Target, a sulfurtransferase from Chitinophagaceae: MISLIKQLFGSKTDLEMILKNGAVILDVRTKNEYDAGHIQHSRHVPLDIIRQQLNQLKKLNKPIITVCRSGSRSAIAKSLLQNAGIEAYNGGSWITFKNKYGIK

Starting nanobody: QVQLQESGGGLVQAGGSLRLSCAASGRSFNDLALAWFRQTPGKEREFVAAIILIDGTKLYADSVKGRLTISRGNAKNTVSLQMNVLKPDDTAVYYCAAFLLAPGSKKSYWGQGTQVTVSS

The predicted pose of the binder on its target:
């Protein structure tokens, strides 16, 4: 019972289910980084302009998973989105996230 | 180009308080986010809190909301992290970081870290 509860609601968020339910992958790296390679179908909003895009992102009415190179920018981005009332999760490194969830 | 100096770490009993301080020097940057991250051995660095200097916006990780408070320090380009009701899980090296929010920049700057140890 406790391990099943931990599996469903554990200390780490299960991003696979959030992805399956239509989450938007938000890449917060620079344009040059994004153009050099990114997750297919990810939305690109660099961290330095994300505050100007909060209304548009909120209107998506979908959970947002932030990604970046190493996880630091995506952590800040996730907190910015949550502060604006947007359901958001830190996906960390885009390469690690891509590989972990088998995304192209 | 930006140098970060942390202070205020140490040993404290569970339920106690500590105040960390971070000063950013080098250049005046209205477009900085000053942030605290923490890391325990064998784990990835975890975001704790940030403040965006131009407008004072404060950001917190879910795990620390309500217990830790980030604020501007007395000097320009400084921040404090007030840590209350500390738990053993808060034991970590706390890093100050500065993120330059200039268009196209990925630049970040990191301090050397300060140890916080919370004993039970």
């Amino acid at each position: 019972m406790i391990s099943l509860i931990k599996q469903l609601f554990g200390s780490k968020t299960d991003l696979e289910m959030i992805l399956k339910n239509g989450a938007v992958i938000l890449d917060v790296r620079t344009k040059n980084e994004y153009d050099a390679g990114h997750i297919q179908h990810s939305r690109h909003v660099p961290l330095d302009i994300i505050r100007q895009q909060l209304n548009q992102l909120k209107k998506l009415n979908k959970p947002i998973i932030t990604v970046c190179r190493s996880g630091s920018r995506s952590a800040i981005a996730k907190s910015l989105l949550q502060n604006a009332g947007i359901e958001a999760y830190n996906g960390g490194s885009w390469i690690t996230f891509k590989n972990k969830y088998g995304i192209k | 180009q930006v140098q970060l100096q942390e202070s205020g770490g140490g040993l404290v009993q569970a339920g106690g308080s500590l105040r960390l301080s971070c000063a950013a020097s080098g250049r005046s940057f209205n477009d900085l986010a000053l942030a605290w991250f923490r890391q325990t051995p064998g784990k990835e660095r975890e975001f704790v809190a940030a403040i965006i200097l131009i407008d004072g916006t404060k950001l917190y990780a879910d795990s620390v909301k309500g217990r830790l408070t980030i604020s501007r320090g007395n000097a320009k380009n400084t921040v404090s992290l007030q840590m209350n009701v500390l738990k053993p899980d808060d034991t970590a090296v706390y890093y100050c970081a500065a993120f330059l929010l200039a268009p196209g920049s990925k630049k970040s700057y990191w301090g050397q870290g300060t140890q916080v140890t919370v004993s039970s």

The site combines helical target residues (Arg51 and a stretch from Ser72 to Asn83) with loop residues Thr30, Leu47, Asp48 and Ile49. The nanobody meets it with its framework and its CDR2 and CDR3 loops. Numbering is sequential along each chain, and substitutions are always in the binder. All structures and outcomes here are computed, and none is measured. Each mutant is built on and compared with the working design, the best so far.

## Mutant 1

Threonine 57 to serine alters a CDR2 residue that grazes the target's Asn83. Predicted binding falls sharply, and no reliable pose emerges. So light a contact hardly explains this, though threonine's methyl group may support the loop.

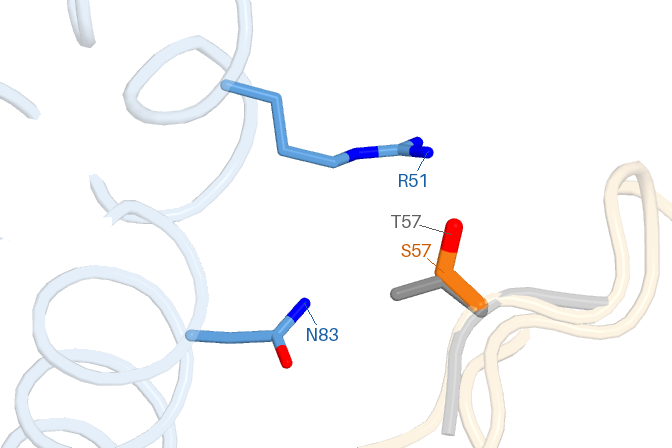
Threonine 57 to serine, overlaid on the earlier pose, with the old side chain gray, the new one orange, and target Arg51 and Asn83 blue. Each close-up shows one of several predicted models, with close polar atoms joined by dashes; only those that persist from model to model count as bonds in the text.

## Mutant 2

Leucine 59 to isoleucine comes with lysine 106 to glycine. In CDR2, Leu59 rests against the target's Ser79, Leu80 and Asn83; in CDR3, Lys106 lies near the target's similarly charged Arg69. Applied to the working design, the pair strongly disfavors predicted binding. The pose becomes uncertain. Isoleucine branches closer to the backbone and may fit the helix poorly, but neither substitution is isolated.

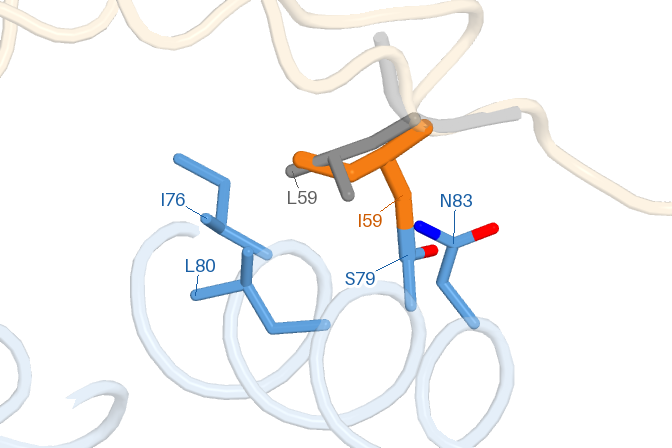
Leucine 59 to isoleucine, with target Ile76, Ser79, Leu80 and Asn83.

## Mutant 3

Lysine 58 to threonine and serine 105 to valine change residues that brush the target's Asn83 and Thr30, respectively. The binder's modelled hold is about the same, and neither is kept. Thr58 still brushes Asn83, Val105 has no lasting contact, and the binder's Lys106 settles against Thr30. Both substituted positions seem peripheral.

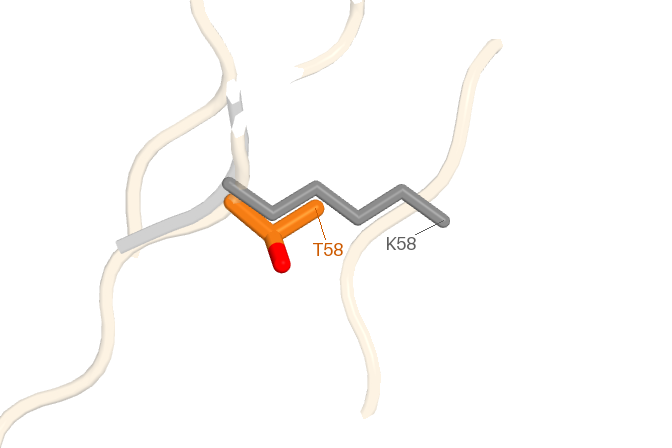
Lysine 58 to threonine, with no target residue close enough to draw.

## Mutant 4

Leucine 101 to valine joins lysine 106 to asparagine in CDR3. Leu101 lies against the target's Leu47 and Asp48, and Lys106 near its Arg69. Predicted binding goes up, and this becomes the working design. Val101 only grazes Asp48, while Asn106 meets the target's Thr30 and Glu33. Relief of charge repulsion may outweigh the lost packing, although the two effects cannot be separated.

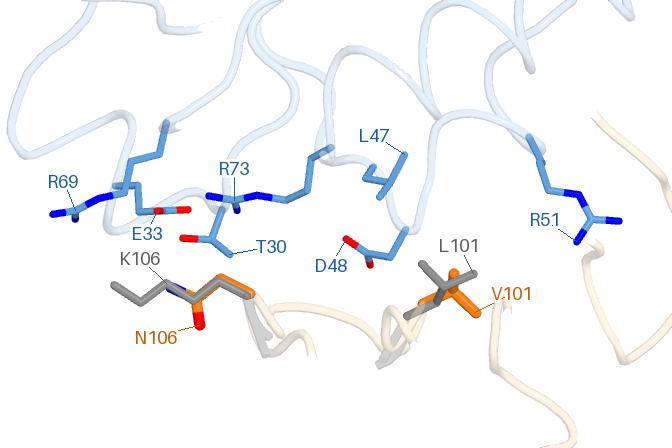
Lysine 106 to asparagine and leucine 101 to valine, with target Thr30, Glu33, Leu47, Asp48 and Arg69.

## Mutant 5

Isoleucine 52 to leucine accompanies phenylalanine 99 to serine. Ile52 in CDR2 leans on the target's Arg51, and Phe99 in CDR3 covers its Ser72, Arg73 and Ile76. Together they strongly disfavor computed binding, leaving no dependable pose. Serine cannot fill the space of an aromatic ring, though the change at 52 may also contribute.

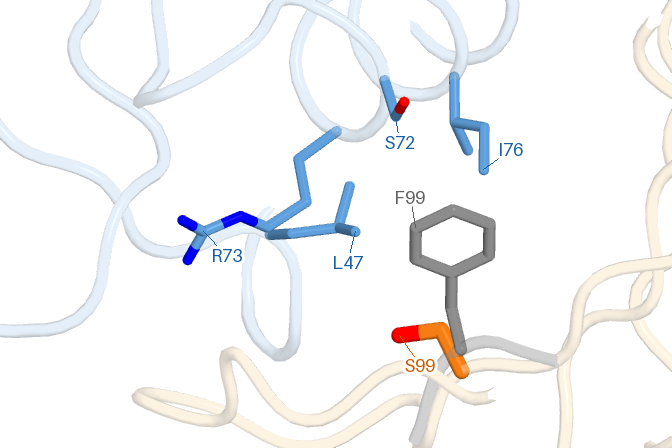
Phenylalanine 99 to serine, overlaid on the earlier pose, with target Leu47, Ser72, Arg73 and Ile76.

## Mutant 6

Proline 103 to tyrosine replaces a CDR3 residue lightly touching the target's Asp48. The predicted hold is far weaker, and the binder's placement is unclear. Proline restricts the backbone, so the loop may lose its shape or lack room for tyrosine.

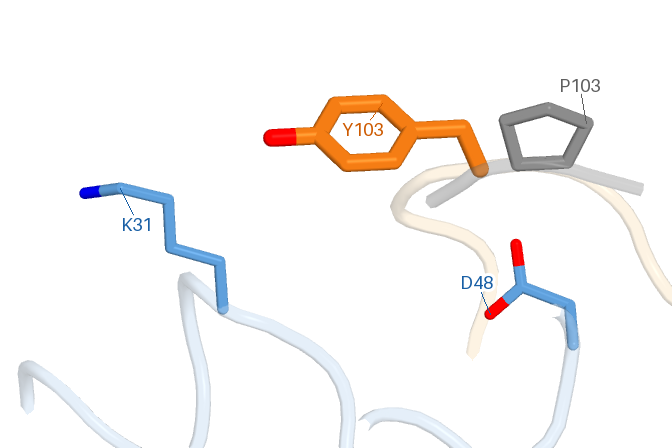
Proline 103 to tyrosine, with target Lys31 and Asp48.

## Mutant 7

Isoleucine 52 to valine shortens the side chain lying against the target's Arg51. Expected binding drops steeply, with no settled pose. This substitution stands alone, suggesting that isoleucine's extra carbon is needed to pack against the arginine.

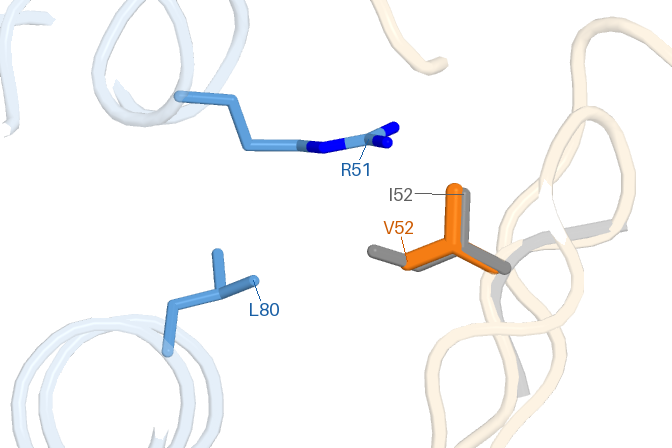
Isoleucine 52 to valine, overlaid on the earlier pose, with target Arg51 and Leu80.

## Mutant 8

Leucine 59 to isoleucine returns, now with glycine 104 to asparagine. Leu59 sits on the target's Ser79, Leu80 and Asn83, while Gly104 in CDR3 skims its Thr30 and Asp48. The combination heavily disfavors predicted binding and yields no trustworthy pose. Sharing Ile59 with mutant 2 casts suspicion on that residue, but losing glycine's flexibility could also matter.

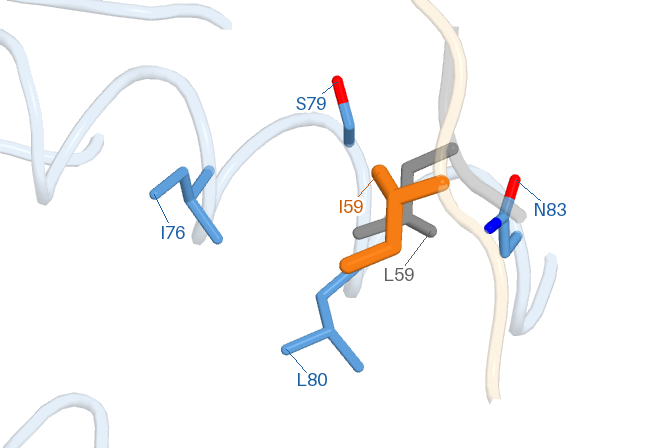
Leucine 59 to isoleucine, with target Ile76, Ser79, Leu80 and Asn83.

## Mutant 9

Aspartate 55 to threonine is paired with threonine 57 to serine. In CDR2, Asp55 forms a salt bridge with the target's Arg51, and Thr57 grazes Arg51 and Asn83. The modelled hold is much weaker, and the pose is unresolved. Neutral threonine cannot form the bridge, but Ser57 was already damaging alone in mutant 1.

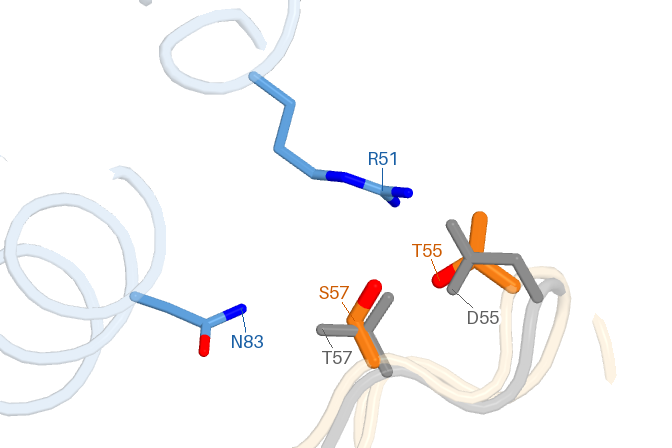
Aspartate 55 to threonine and threonine 57 to serine, overlaid on the earlier pose, with target Arg51 and Asn83.

## Mutant 10

Leucine 59 to proline comes with glycine 104 to aspartate. Leu59 contacts the target's Ser79, Leu80 and Asn83, and Gly104 skims its Thr30 and Asp48. Predicted binding plunges, and no clear pose remains. Proline may distort the backbone, while aspartate would bring negative charge near Asp48; either could be responsible.

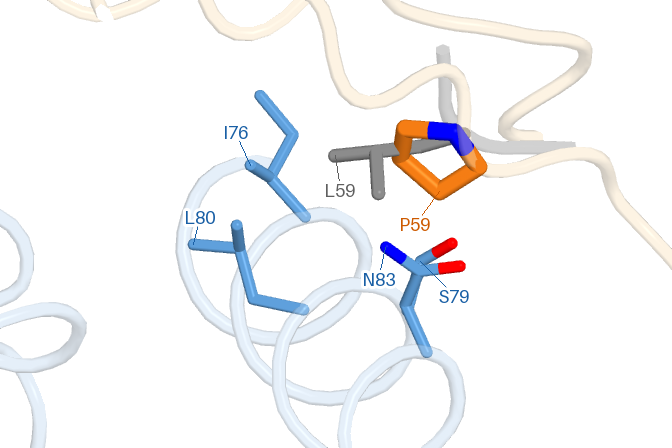
Leucine 59 to proline, overlaid on the earlier pose, with target Ile76, Ser79, Leu80 and Asn83.

## Mutant 11

Phenylalanine 99 to glutamine joins serine 105 to threonine. Phe99 covers the target's Ser72, Arg73 and Ile76, while Ser105 brushes its Thr30. The pair strongly disfavors modelled binding, and the pose is uncertain. Since position 105 accepted valine in mutant 3, exchanging the ring for a polar chain is the likelier cause.

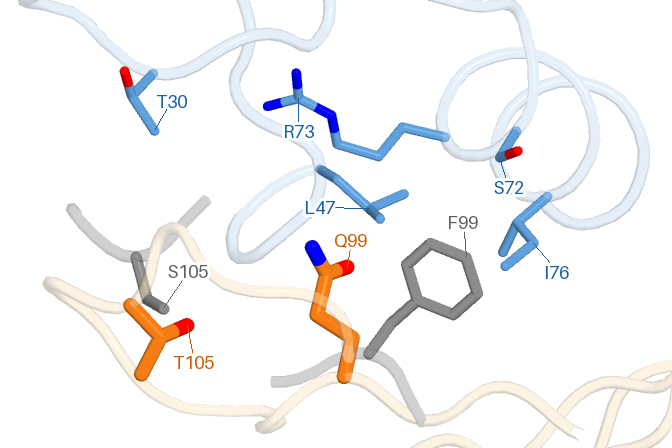
Phenylalanine 99 to glutamine and serine 105 to threonine, overlaid on the earlier pose, with target Thr30, Ser72, Arg73 and Ile76.

## Mutant 12

Proline 103 to threonine revisits the residue grazing the target's Asp48. The predicted hold is weaker, again without a reliable pose, though the loss is smaller than with tyrosine. That both a small and a large replacement cost something suggests proline's backbone constraint matters.

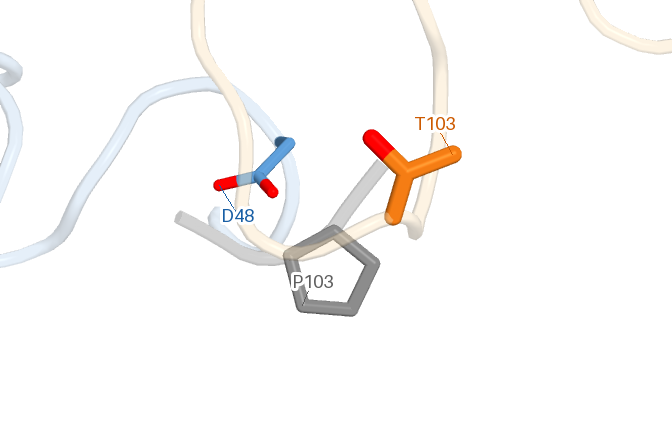
Proline 103 to threonine, with target Asp48.

## Mutant 13

Aspartate 55 to tryptophan accompanies valine 101 to histidine. Asp55 pairs with the target's Arg51, and Val101 just reaches its Asp48. Computed binding goes far down, with no dependable placement. Losing the salt bridge is a plausible cause, as is crowding by either new ring.

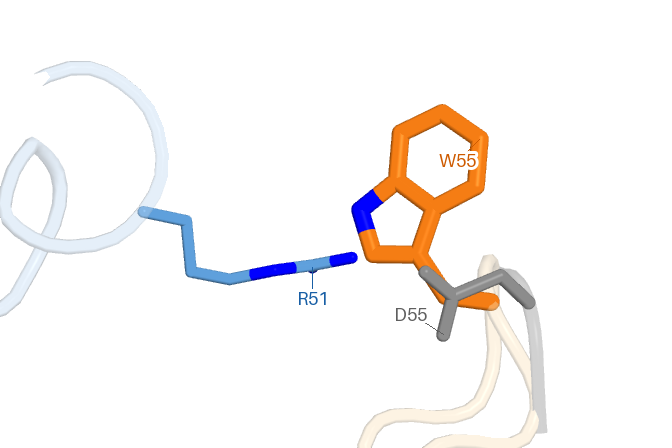
Aspartate 55 to tryptophan, overlaid on the earlier pose, with target Arg51.

## Mutant 14

Aspartate 55 to glutamate lengthens the partner of the target's Arg51, while glycine 104 to glutamate adds a side chain near its Thr30 and Asp48. Together they greatly disfavor predicted binding, and the pose is unresolved. Position 55 keeps its charge, so altered reach, or crowding and repulsion at 104, may be to blame.

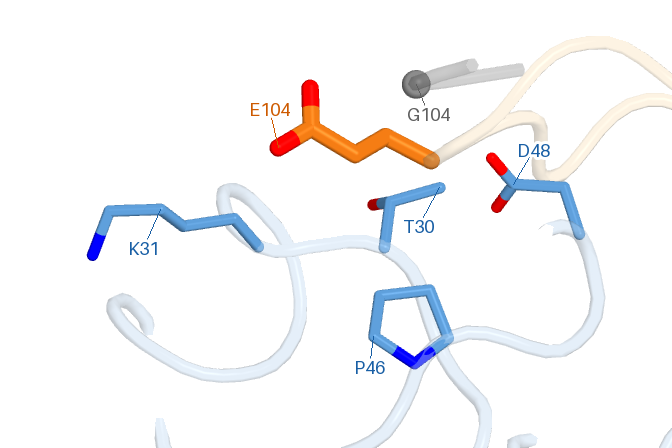
Glycine 104 to glutamate, overlaid on the earlier pose, with target Thr30, Lys31, Pro46 and Asp48.

## Mutant 15

Glycine 56 to tryptophan changes a CDR2 residue with no consistent target contact. The binder's predicted hold is stronger, and this becomes the working design. Trp56 has no consistent contact either, so the interface offers no direct explanation; an effect on loop shape is possible.

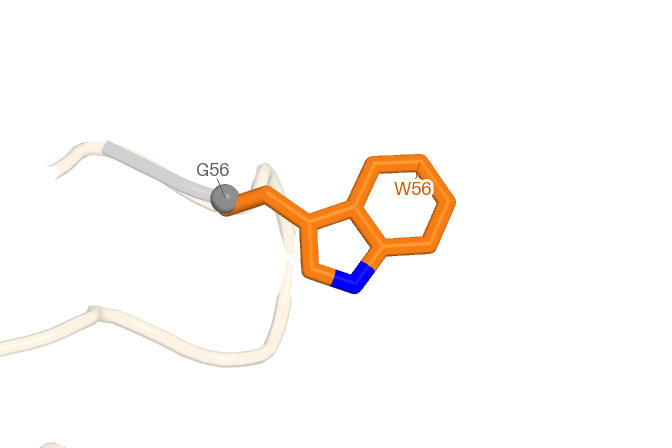
Glycine 56 to tryptophan, with no target residue close enough to draw.

## Mutant 16

Valine 101 to leucine comes with asparagine 106 to glycine. Val101 now lacks any regular target contact, and Asn106 rests on the target's Glu33. Predicted binding rises, and both substitutions are kept.

The restored Leu101 meets the target's Leu47, and Gly106 grazes its Thr30 and Asp48. The binder's Phe99 shifts from Ser72 to Leu47, Pro103 reaches Ile49, and Trp110 meets Ser72. Meanwhile, the binder's Leu100 leaves Leu47, and its Tyr60 loses a backbone hydrogen bond to Ser79. A longer hydrophobic side chain and a flexible glycine may together let CDR3 settle better.

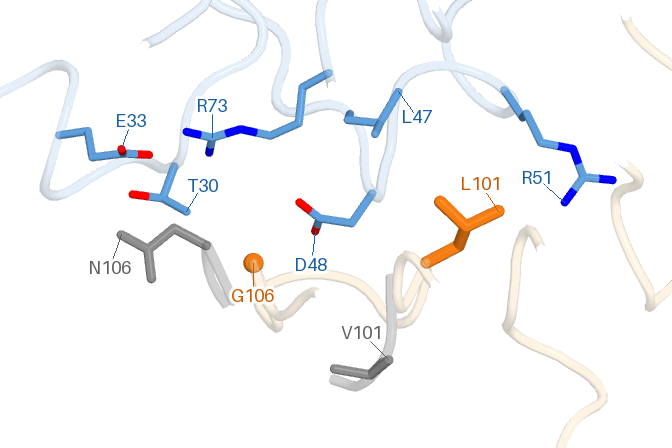
Asparagine 106 to glycine and valine 101 to leucine, with target Thr30, Glu33, Leu47 and Asp48.

## What the target wants

Mutant 16 is the best design overall: QVQLQESGGGLVQAGGSLRLSCAASGRSFNDLALAWFRQTPGKEREFVAAIILIDWTKLYADSVKGRLTISRGNAKNTVSLQMNVLKPDDTAVYYCAAFLLAPGSGKSYWGQGTQVTVSS

It differs from the start only by glycine 56 to tryptophan and lysine 106 to glycine. Its predicted binding is far better, with moderate confidence in the interface.

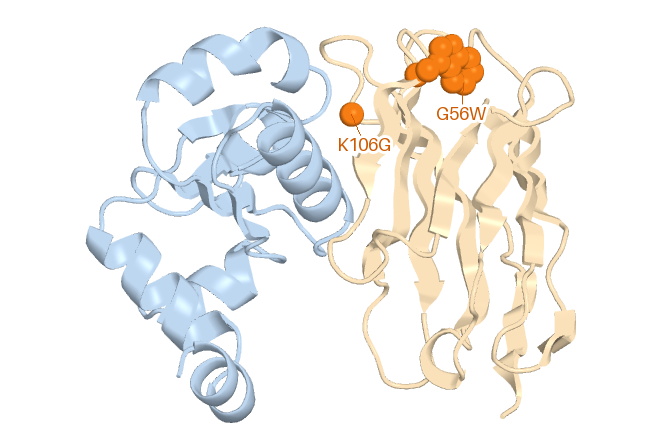
The final complex, with the target pale blue, the binder pale orange, and side chains that differ from the start as orange spheres.

The predictions favor hydrophobic side chains over the target's helical surface. The binder's Phe37 and Trp110 meet Ser72, Phe47 covers Ala75, Ile76 and Ser79, and Phe99 spans Leu47, Arg73 and Ile76. Its Ile52 lies against Arg51 and Leu80, and Leu59 against Ser79, Leu80 and Asn83. Acidic binder residues complement the target's positive charges, Asp55 with Arg51 and Asp62 with Lys78. The framework contacts were never varied.

At the target's loops, the predictions favor the binder's Leu101 against Leu47, Pro103 against Ile49, and Gly104, whose backbone hydrogen bonds to Asp48. They also favor an uncharged residue at binder position 106 and, for unclear reasons, tryptophan at 56.

Single substitutions argue against shortening the binder's Ile52 or Thr57, or replacing its Pro103. Evidence from paired substitutions is less direct, but suggests avoiding polar residues at 99, any side chain at 104, and replacement of Asp55 or Leu59.